Biochemist: The target is a thioesterase domain-containing protein from Alphaproteobacteria: MSGVFDISQIQNIIDVGIPHCADIGVKVEEISEAGVVMSLPYDDRFVGNPVSGVLHGGIITTLIDSASGMCIYVKMQKYIPIATLDLRIDYLKSAVPGRDVFAKATCYRLSKQIAFVRAIAYHDDPEDPIANSVSTFMLKSTASKPLNEASKKMVDKK

The starting minibinder is: SLVREVLRQLRENGGKAKFTLRRRGRIIEVHVFLERVEKDDGRIKININVIDRDERELLGIYVVEVPERDLERSLEDVLREVIEDYAQ

Structure prediction before any mutation:
């Protein structure tokens, strides 16, 4: 089952809304009721230790955070501004040098104002993850009008 | 008209068009791009990204799936909504 927000729309949000993710090659692989699967291709630019080839931990965090936000859009089938309220990551082991990393994210609870997300990062087996994550996101409640009101709120806060 | 200009650009630029709006001293870029529905001949998606140019922030997305023959009417309707939402 697919809605109007399918792989191409989610990839568009990444490419336009999160330029850093676009620059590192983050790609949407799958969308389902279970959530989203995204990939990060291995690239020497992301190495934290050039001798070992081990990826910088921040790149895994970036993949998880983006996948976590995207699964919310998949669940809502619309775009509204979201903001990370909390993001906890348990790094279970180092990523294997030379291998792509995948993230699977599931929005397991969605209220009017808050989304709750679980995510994992892995190479080939989601039952053998590199990292686990639990996060929460703030949602704007008025998607059809919110940008006019959100723009006023941002100006007023300054 | 704006719709005519966008249609011209869509024809000339491989299904892509853009224009700007101004709102409270900000420049809002509106990018329009067409997408063929993968397994349904004769239907297209009209995609619109609304971007705050100065903050480099995606403000909104509109997606409408329509028969290709309805492109102009659907574009007129969705662009009117975009202008109402962002140009005030």
């Amino acid at each position: 089952m697919s809605g109007v927000f399918d792989i191409s729309q989610i990839q568009n949000i990444i490419d336009v809304g999160i330029p850093h993710c676009a620059d590192i090659g983050v790609k949407v692989e799958e969308i389902s009721e279970a959530g989203v699967v995204m990939s990060l291709p291995y690239d020497d630019r992301f190495v934290g230790n050039p001798v070992s080839g081990v990826l910088h931990g921040g790149i895994i965090t970036t993949l998880i955070d983006s996948a976590s936000g995207m699964c919310i859009y998949v669940k809502m089938q619309k775009y509204i501004p979201i903001a990370t309220l909390d993001l906890r990551i348990d790094y279970l082991k180092s990523a294997v040098p030379g291998r792509d990393v995948f993230a699977k994210a599931t929005c397991y609870r969605l209220s009017k104002q808050i989304a709750f997300v679980r995510a994992i990062a892995y190479h080939d087996d989601p039952e053998d993850p590199i990292a686990n994550s639990v996060s929460t996101f703030m949602l704007k409640s008025t998607a059809s009008k919110p940008l006019n009101e959100a723009s006023k709120k941002m100006v007023d806060k300054k | 008209s704006l719709v005519r200009e966008v249609l011209r650009q869509l024809r000339e630029n491989g299904g892509k068009a853009k224009f700007t709006l101004r709102r409270r001293g900000r420049i809002i870029e509106v990018h329009v791009f067409l997408e063929r529905v993968e397994k349904d001949d004769g239907r297209i998606k009209i995609n619109i990204n609304v971007i705050d140019r100065d903050e480099r922030e995606l403000l909104g997305i509109y997606v409408v799936e329509v028969p290709e023959r309805d492109l102009e009417r659907s574009l007129e309707d969705v662009l009117r909504e975009v202008i109402e939402d962002y140009a005030q």

All structures and changes in binding here are predicted, not measured.

Estimate whether Lys45His/Ile61Val improves, impairs, or maintains binding. Binder Lys45, on strand 3, forms a salt bridge with target Asp6 and hydrogen-bonds to Gln9 and the Val4 backbone. Binder Ile61, on strand 4, rests against target Phe5, Ile13 and Tyr79.

Structural biologist: Likely impairs, so the starting design remains our reference, the best so far. No reliable pose emerges. Histidine, shorter and mostly neutral, may lose lysine's bonds, but this variant alone cannot separate the replacements.

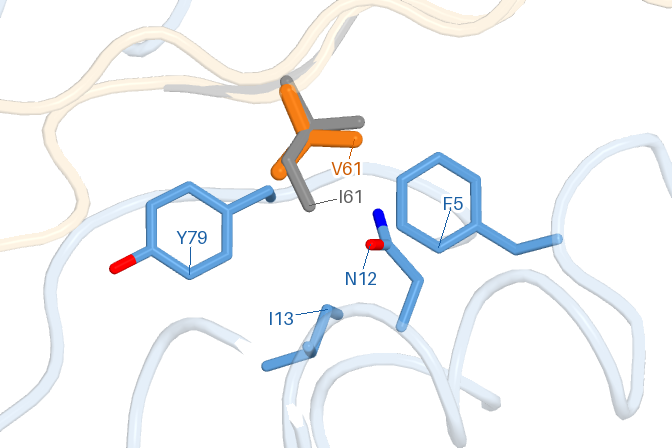
Ile61Val overlaid on the reference pose, with the old side chain gray, the new one orange, and target Phe5, Asn12, Ile13 and Tyr79 blue. These views use one predicted model apiece and draw its polar contacts as dashes; a bond that most other predictions lack is treated as absent in the text.

Biochemist: Binder Arg24 sits in a loop, without lasting target contact. Would Arg24Ile hurt the binder's grip?

Structural biologist: No, predicted binding holds about steady, and the reference stays. The pose shifts, but isoleucine finds no stable partner either, which probably explains the indifference.

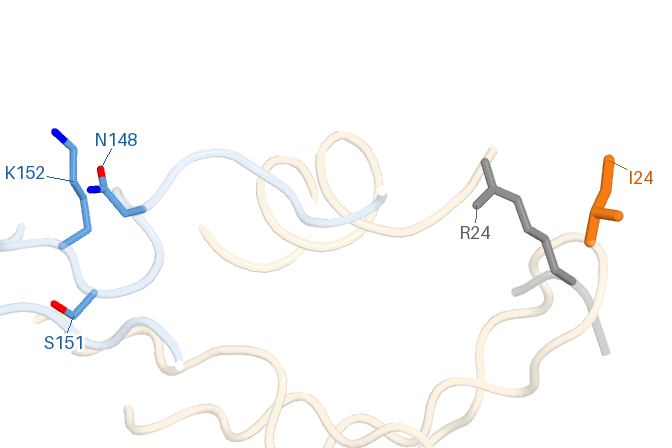
Arg24Ile with target Asn148, Ser151 and Lys152.

Biochemist: Binder Leu59, on strand 4, only grazes target Tyr79 and Leu147. Give me a call on Leu59Val: keep, cut, or indifferent?

Structural biologist: Cut; predicted binding worsens sharply, and the binder's placement becomes uncertain. Such light contacts don't explain so large a loss.

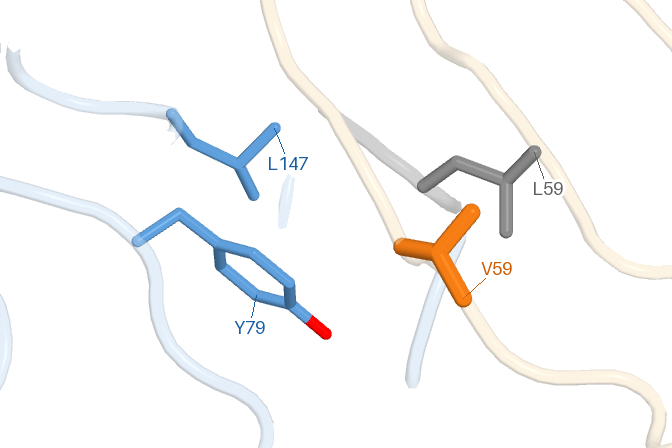
Leu59Val with target Tyr79 and Leu147.

Biochemist: Lys45Leu/Glu84Tyr replaces the lysine bonded to target Val4, Asp6 and Gln9, plus a helix 2 glutamate that brushes target Asn148. Does it improve, impair, or maintain binding?

Structural biologist: Likely impairs it greatly, with no dependable pose. Leucine's side chain offers neither charge nor hydrogen bonds to that polar patch, though the tyrosine may contribute too.

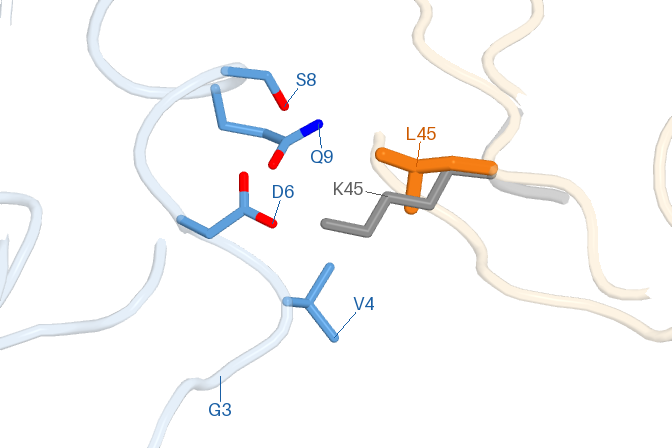
Lys45Leu overlaid on the reference pose, with target Val4, Asp6 and Gln9.

Biochemist: On binder strand 3, Ile44 has no consistent target contact, while Asn49 hydrogen-bonds to target Asn12. Would Ile44Val/Asn49Phe hurt the grip?

Structural biologist: Yes, it is predicted to weaken binding severely, and the complex is poorly defined. Phenylalanine cannot make that hydrogen bond and may crowd the site, but I can't exclude an effect of the valine.

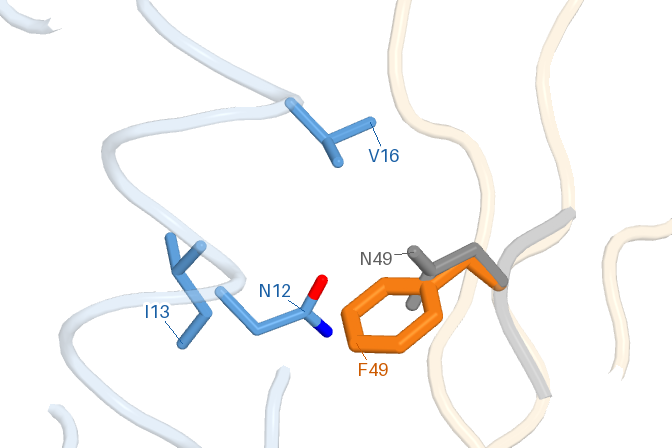
Asn49Phe overlaid on the reference pose, with target Asn12, Ile13 and Val16.

Biochemist: Binder Leu58, on strand 4, nestles against target Ile13, Gly17 and Tyr79, with a backbone hydrogen bond to that tyrosine. Your call on Leu58Ser: keep, cut, or indifferent?

Structural biologist: Cut; modelled binding is far worse, with no convincing placement. Small, polar serine probably leaves uncovered the hydrophobic patch that leucine buries.

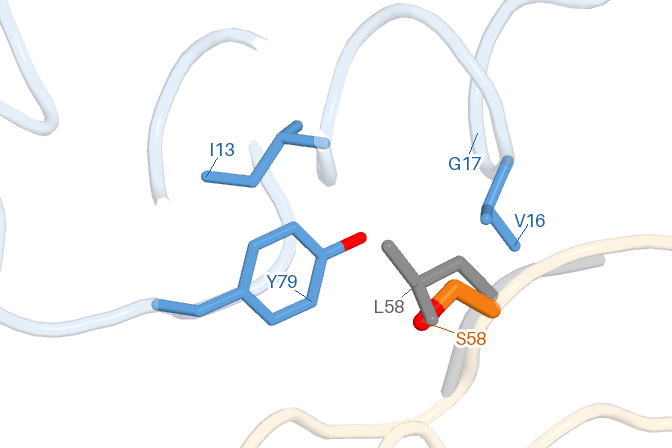
Leu58Ser overlaid on the reference pose, with target Ile13, Gly17 and Tyr79.

Biochemist: Binder Asn47, on strand 3, hydrogen-bonds to target Gln9; binder Asp85, on helix 2, has no regular target partner. Estimate the effect of Asn47Ile/Asp85Glu.

Structural biologist: It likely impairs binding badly, and the pose is unresolved. Losing the bond to Gln9 seems a likelier cause than lengthening an acidic side chain, although neither replacement is isolated.

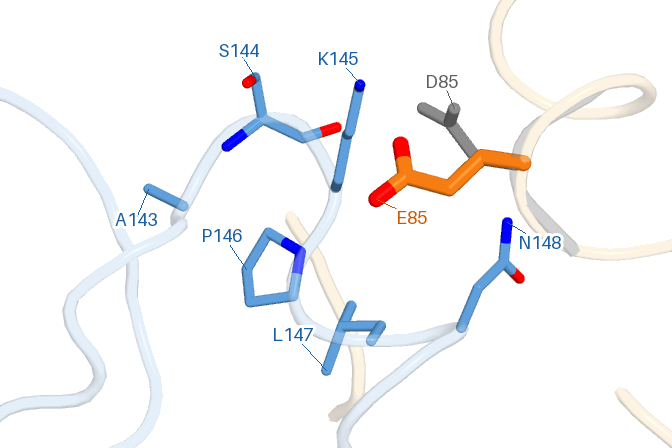
Asp85Glu overlaid on the reference pose, with target Lys145, Pro146, Leu147 and Asn148.

Biochemist: Back to binder Ile61, against target Phe5, Ile13 and Tyr79. Would Ile61Val alone hurt the grip?

Structural biologist: No, it is predicted to improve it, and this variant becomes the reference. Valine keeps Phe5 and Tyr79 and lets go of Ile13 as the pose shifts. One carbon fewer may let the strand settle more comfortably while staying hydrophobic. This also points to Lys45His as the liability in the first variant.

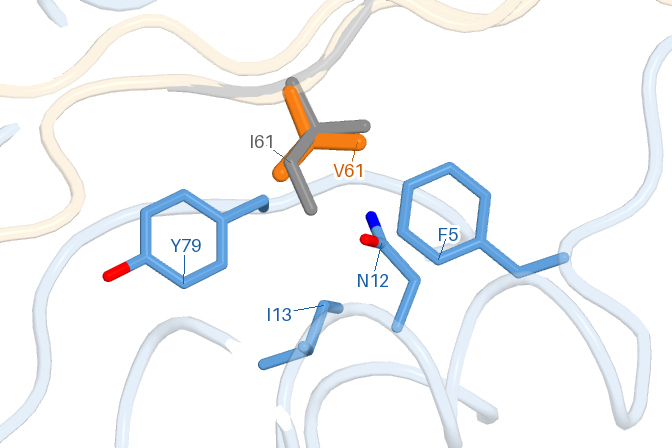
Ile61Val with target Phe5, Ile13 and Tyr79, the old binder overlaid on the new pose.

Biochemist: Binder Asn47 bonds to target Gln9, and binder Val63, on strand 4, lies against target Phe5 and Gln9. Asn47Gln/Val63Leu: keep, cut, or indifferent?

Structural biologist: Cut; computed binding falls steeply. Gln47 hydrogen-bonds to target Asn12 and the Gln9 backbone, while Leu63 touches only Phe5. The shifted binder gains packing on target Val16, but its Glu35 and Lys45 lose their bonds to Gln9. Bulkier leucine may pry that region apart, though either replacement could be responsible.

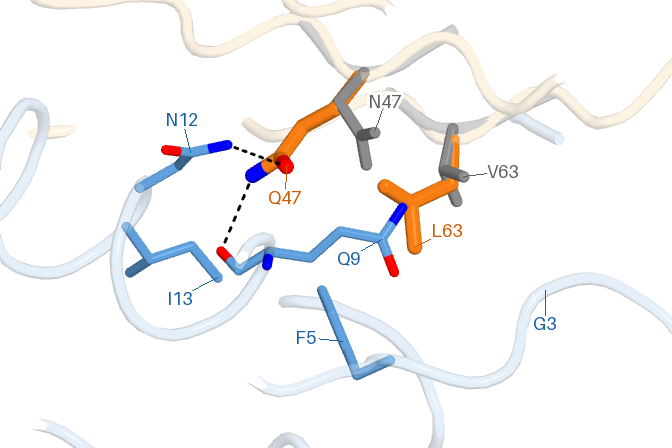
Asn47Gln/Val63Leu with target Phe5, Gln9 and Asn12, the old binder overlaid on the new pose.

Biochemist: Asn49Ile replaces the binder asparagine bonded to target Asn12. Does it improve, impair, or maintain binding?

Structural biologist: Likely impairs, by a wide margin. Isoleucine touches target Asn12, Ile13 and Val16, but the pose moves, separating binder Leu58 from target Ile13 and binder Val63 from target Gln9. Added packing apparently cannot substitute for a hydrogen bond that may help align the sheet.

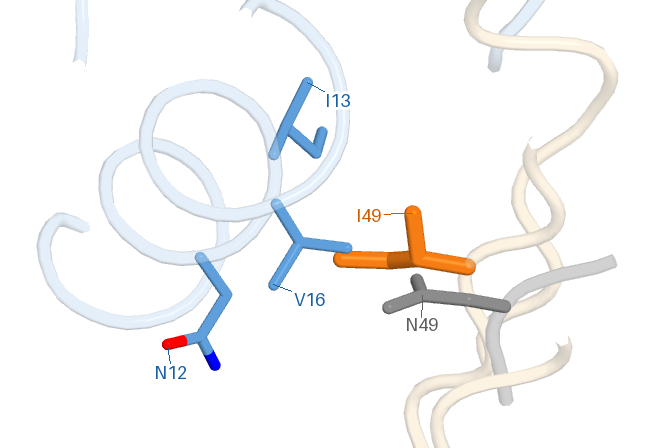
Asn49Ile with target Asn12, Ile13 and Val16.

Biochemist: In this reference, binder Lys45 bonds to target Asp6 and Gln9, and binder Asp85 skims target Lys145. Would Lys45Arg/Asp85Trp hurt the grip?

Structural biologist: Yes, predicted binding is much weaker. Arg45 retains the salt bridge but loses Gln9, and Trp85 leans on Lys145. Binder Glu35 also loses its hydrogen bonds to target Ser8 and Gln9. Positive charge alone may be insufficient at position 45, although the tryptophan clouds that reading.

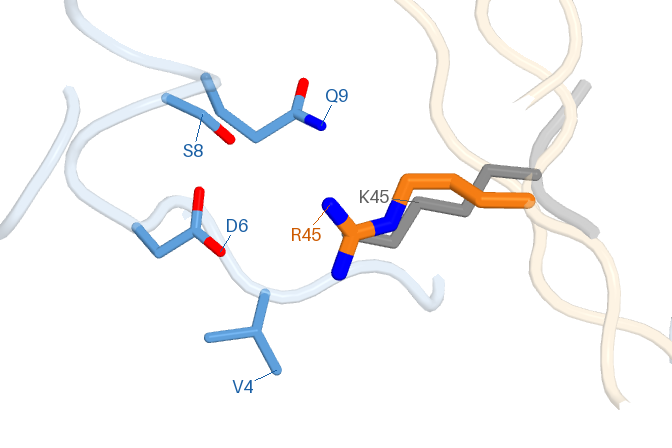
Lys45Arg with target Asp6, Ser8 and Gln9.

Biochemist: Binder Asn49 bonds to target Asn12, and binder Val61 contacts target Phe5 and Tyr79. Give me a call on Asn49Glu/Val61Thr.

Structural biologist: Cut; expected binding drops heavily. The binder adopts a different pose, where Glu49 has no stable partner and its Thr61 hydrogen-bonds to target Tyr91 and, backbone to backbone, Ile89. A new charge and a hydroxyl may together make the original face costly to bury.

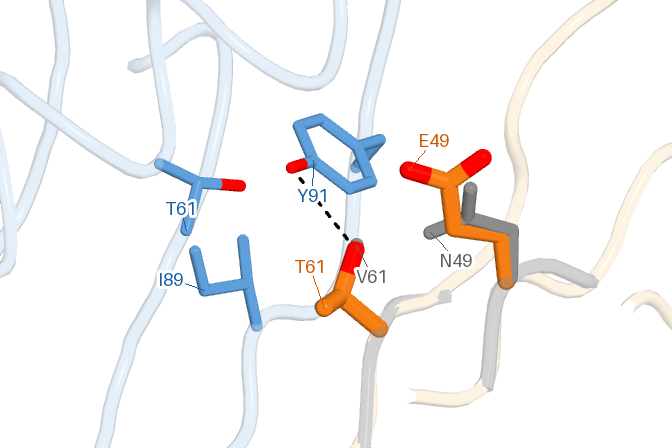
Asn49Glu/Val61Thr with the target's own Thr61, Ile89 and Tyr91, the old binder overlaid on the new pose.

Biochemist: Binder Val30, on strand 2, makes no sustained target contact, while binder Asn47 bonds to target Gln9. Estimate whether Val30Ala/Asn47Gln improves, impairs, or maintains binding.

Structural biologist: Likely improves, and both replacements join Ile61Val in the reference. Ala30 stays unengaged, while Gln47 lies along target Gln9 and Asn12, hydrogen-bonding to the former's backbone and to the latter. Binder His31 and Phe33 gain contact with target Val16, and binder Asn49 switches to Asn12's backbone. Binder Lys45 loses its salt bridge to target Asp6, but binder Glu35 escapes that aspartate's like charge.

Glutamine's longer reach plausibly helps. Still, it makes the same contacts in the poorly faring Val63Leu pairing, so its companion replacement seems to matter, and glutamine cannot take sole credit.

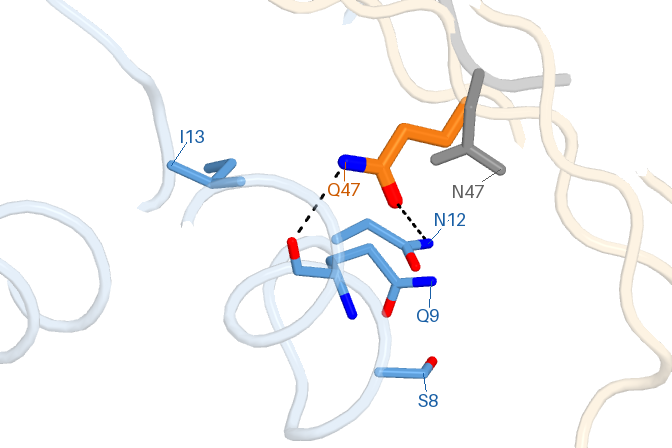
Asn47Gln with target Ser8, Gln9, Asn12 and Ile13.

Biochemist: Binder Glu35, on strand 2, hydrogen-bonds to target Ser8 and Gln9; binder Val78, on helix 2, has no persistent target contact. Would Glu35Lys/Val78His hurt the grip?

Structural biologist: Yes, a large loss is predicted, with no trustworthy pose. Lysine cannot accept hydrogen bonds as glutamate does, and histidine might separately disturb the binder's fold.

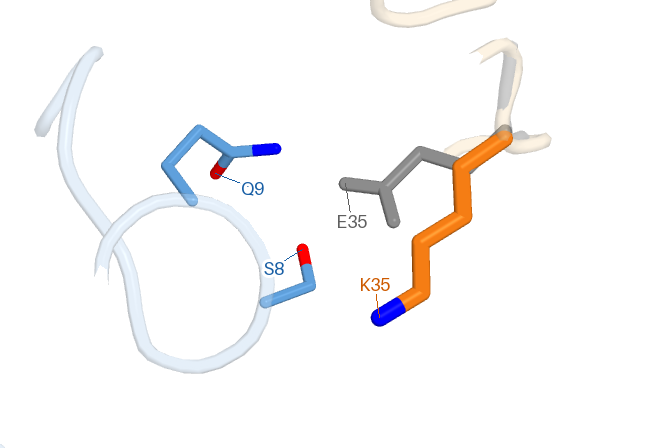
Glu35Lys overlaid on the reference pose, with target Ser8 and Gln9.

Biochemist: Binder Gln47 spans target Gln9 and Asn12, while binder Asp85 lacks a steady partner. Gln47Tyr/Asp85Glu: keep, cut, or indifferent?

Structural biologist: Cut; predicted binding is far poorer, and no clear docking emerges. A rigid aromatic ring probably cannot reproduce the amide's bonds. However, Asp85Glu accompanies both this tyrosine and the earlier isoleucine at 47, so it could share the blame.

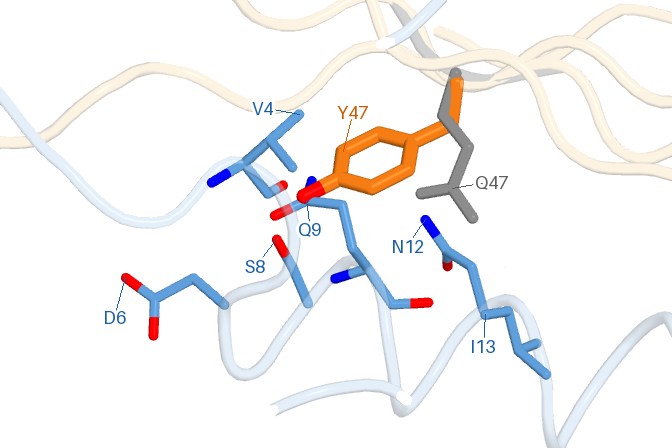
Gln47Tyr overlaid on the reference pose, with target Ser8, Gln9 and Asn12.

Biochemist: Binder Arg56, on strand 4, rests on target Pro19. Does Arg56Met improve, impair, or maintain binding?

Structural biologist: Likely impairs. Methionine still touches Pro19, and in the shifted pose binder Glu35 gains a hydrogen bond to target Asn12. The contacts don't account for the decline.

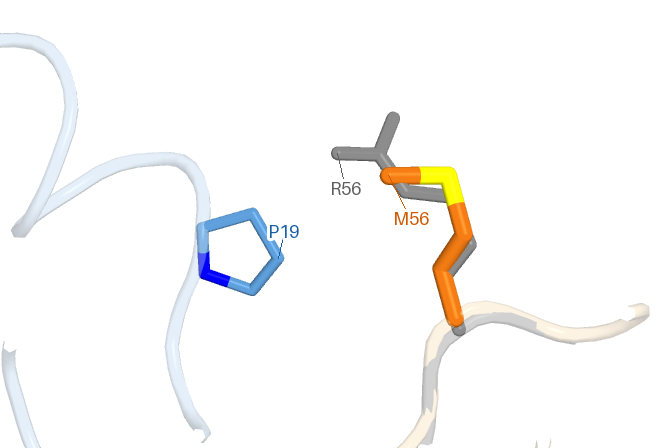
Arg56Met with target Pro19.

Biochemist: Binder Arg43, on strand 3, doesn't consistently reach the target. Would Arg43Leu hurt the grip?

Structural biologist: No, binding is expected to hold roughly steady, and the reference is unchanged. Despite a shift in pose, leucine also stays unengaged, suggesting that this charge adds little.

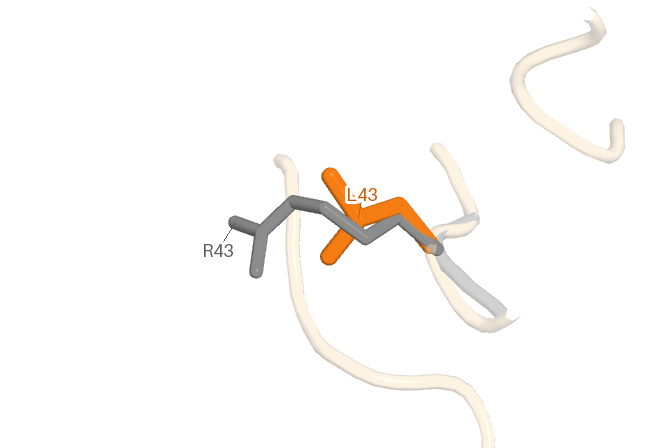
Arg43Leu, the old binder overlaid on the new pose, with no target residue near enough to draw.

Biochemist: Binder Asp40 lies in a loop without stable target contact; binder Leu58 now touches target Gly17 and Tyr79, with its backbone bond to Tyr79. Asp40Glu/Leu58Tyr: keep, cut, or indifferent?

Structural biologist: Cut; modelled binding worsens greatly. Tyr58 contacts target Ile13, Val16, Gly17 and Tyr79 and hydrogen-bonds to the Ile13 and Gly17 backbones. Yet the backbone bond to Tyr79 disappears, as does binder Asn49's bond to the Val16 backbone. The larger ring may displace the sheet, though Asp40Glu isn't ruled out.

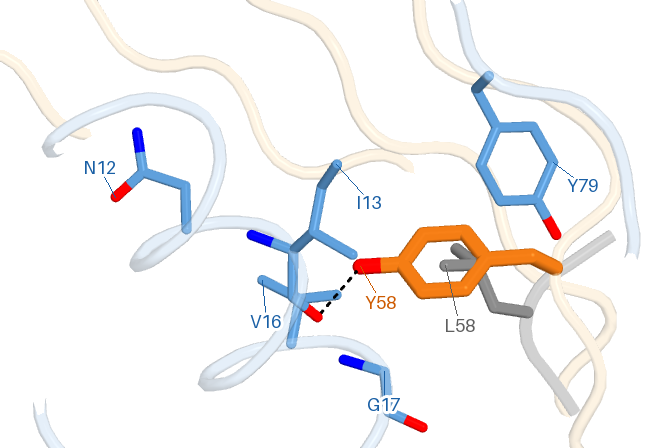
Leu58Tyr with target Ile13, Val16, Gly17 and Tyr79.

Biochemist: Which design comes out best overall?

Structural biologist: Val30Ala/Asn47Gln/Ile61Val, with a confidently modelled interface and far better predicted binding than the start. Its sequence is: SLVREVLRQLRENGGKAKFTLRRRGRIIEAHVFLERVEKDDGRIKIQINVIDRDERELLGVYVVEVPERDLERSLEDVLREVIEDYAQ

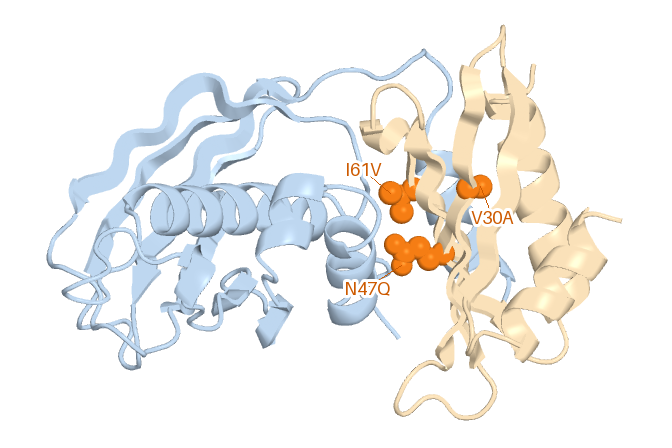
The final complex, with the target pale blue, the binder pale orange, and the Val30Ala, Asn47Gln and Ile61Val side chains as orange spheres.

Biochemist: So what does this target want from a binder?

Structural biologist: The predictions favor a sheet with a polar network beside a compact hydrophobic patch. In the network, binder Glu35 accepts hydrogen bonds from target Ser8 and Gln9, and binder Lys45 donates them to target Gln9 and the Gly3 and Val4 backbones. Neutral amides, binder Gln47 (favored alongside Ala30) and Asn49, bond along target Gln9, Asn12 and Val16.

The patch favors modest aliphatic side chains: binder Leu58, Val61 and Val63 together cover target Val4, Phe5, Ile13, Gly17 and Tyr79. Binder His31, Phe33 and Ile51 meet target Val16, and binder Glu81 pairs with target Lys153, though no variant probes those positions. Binder Arg56, on target Pro19, and binder Leu59 look worth retaining, while positions 24 and 43 tolerate the hydrophobic replacements tried.

The predictions argue against hydrophobic residues in the polar network, histidine or arginine at 45, charge reversal at 35, and polar or bulkier residues in the patch, although much of that evidence comes from paired replacements. Above all, they disfavor gaining contacts at the expense of the hydrogen bonds that appear to hold the sheet in place.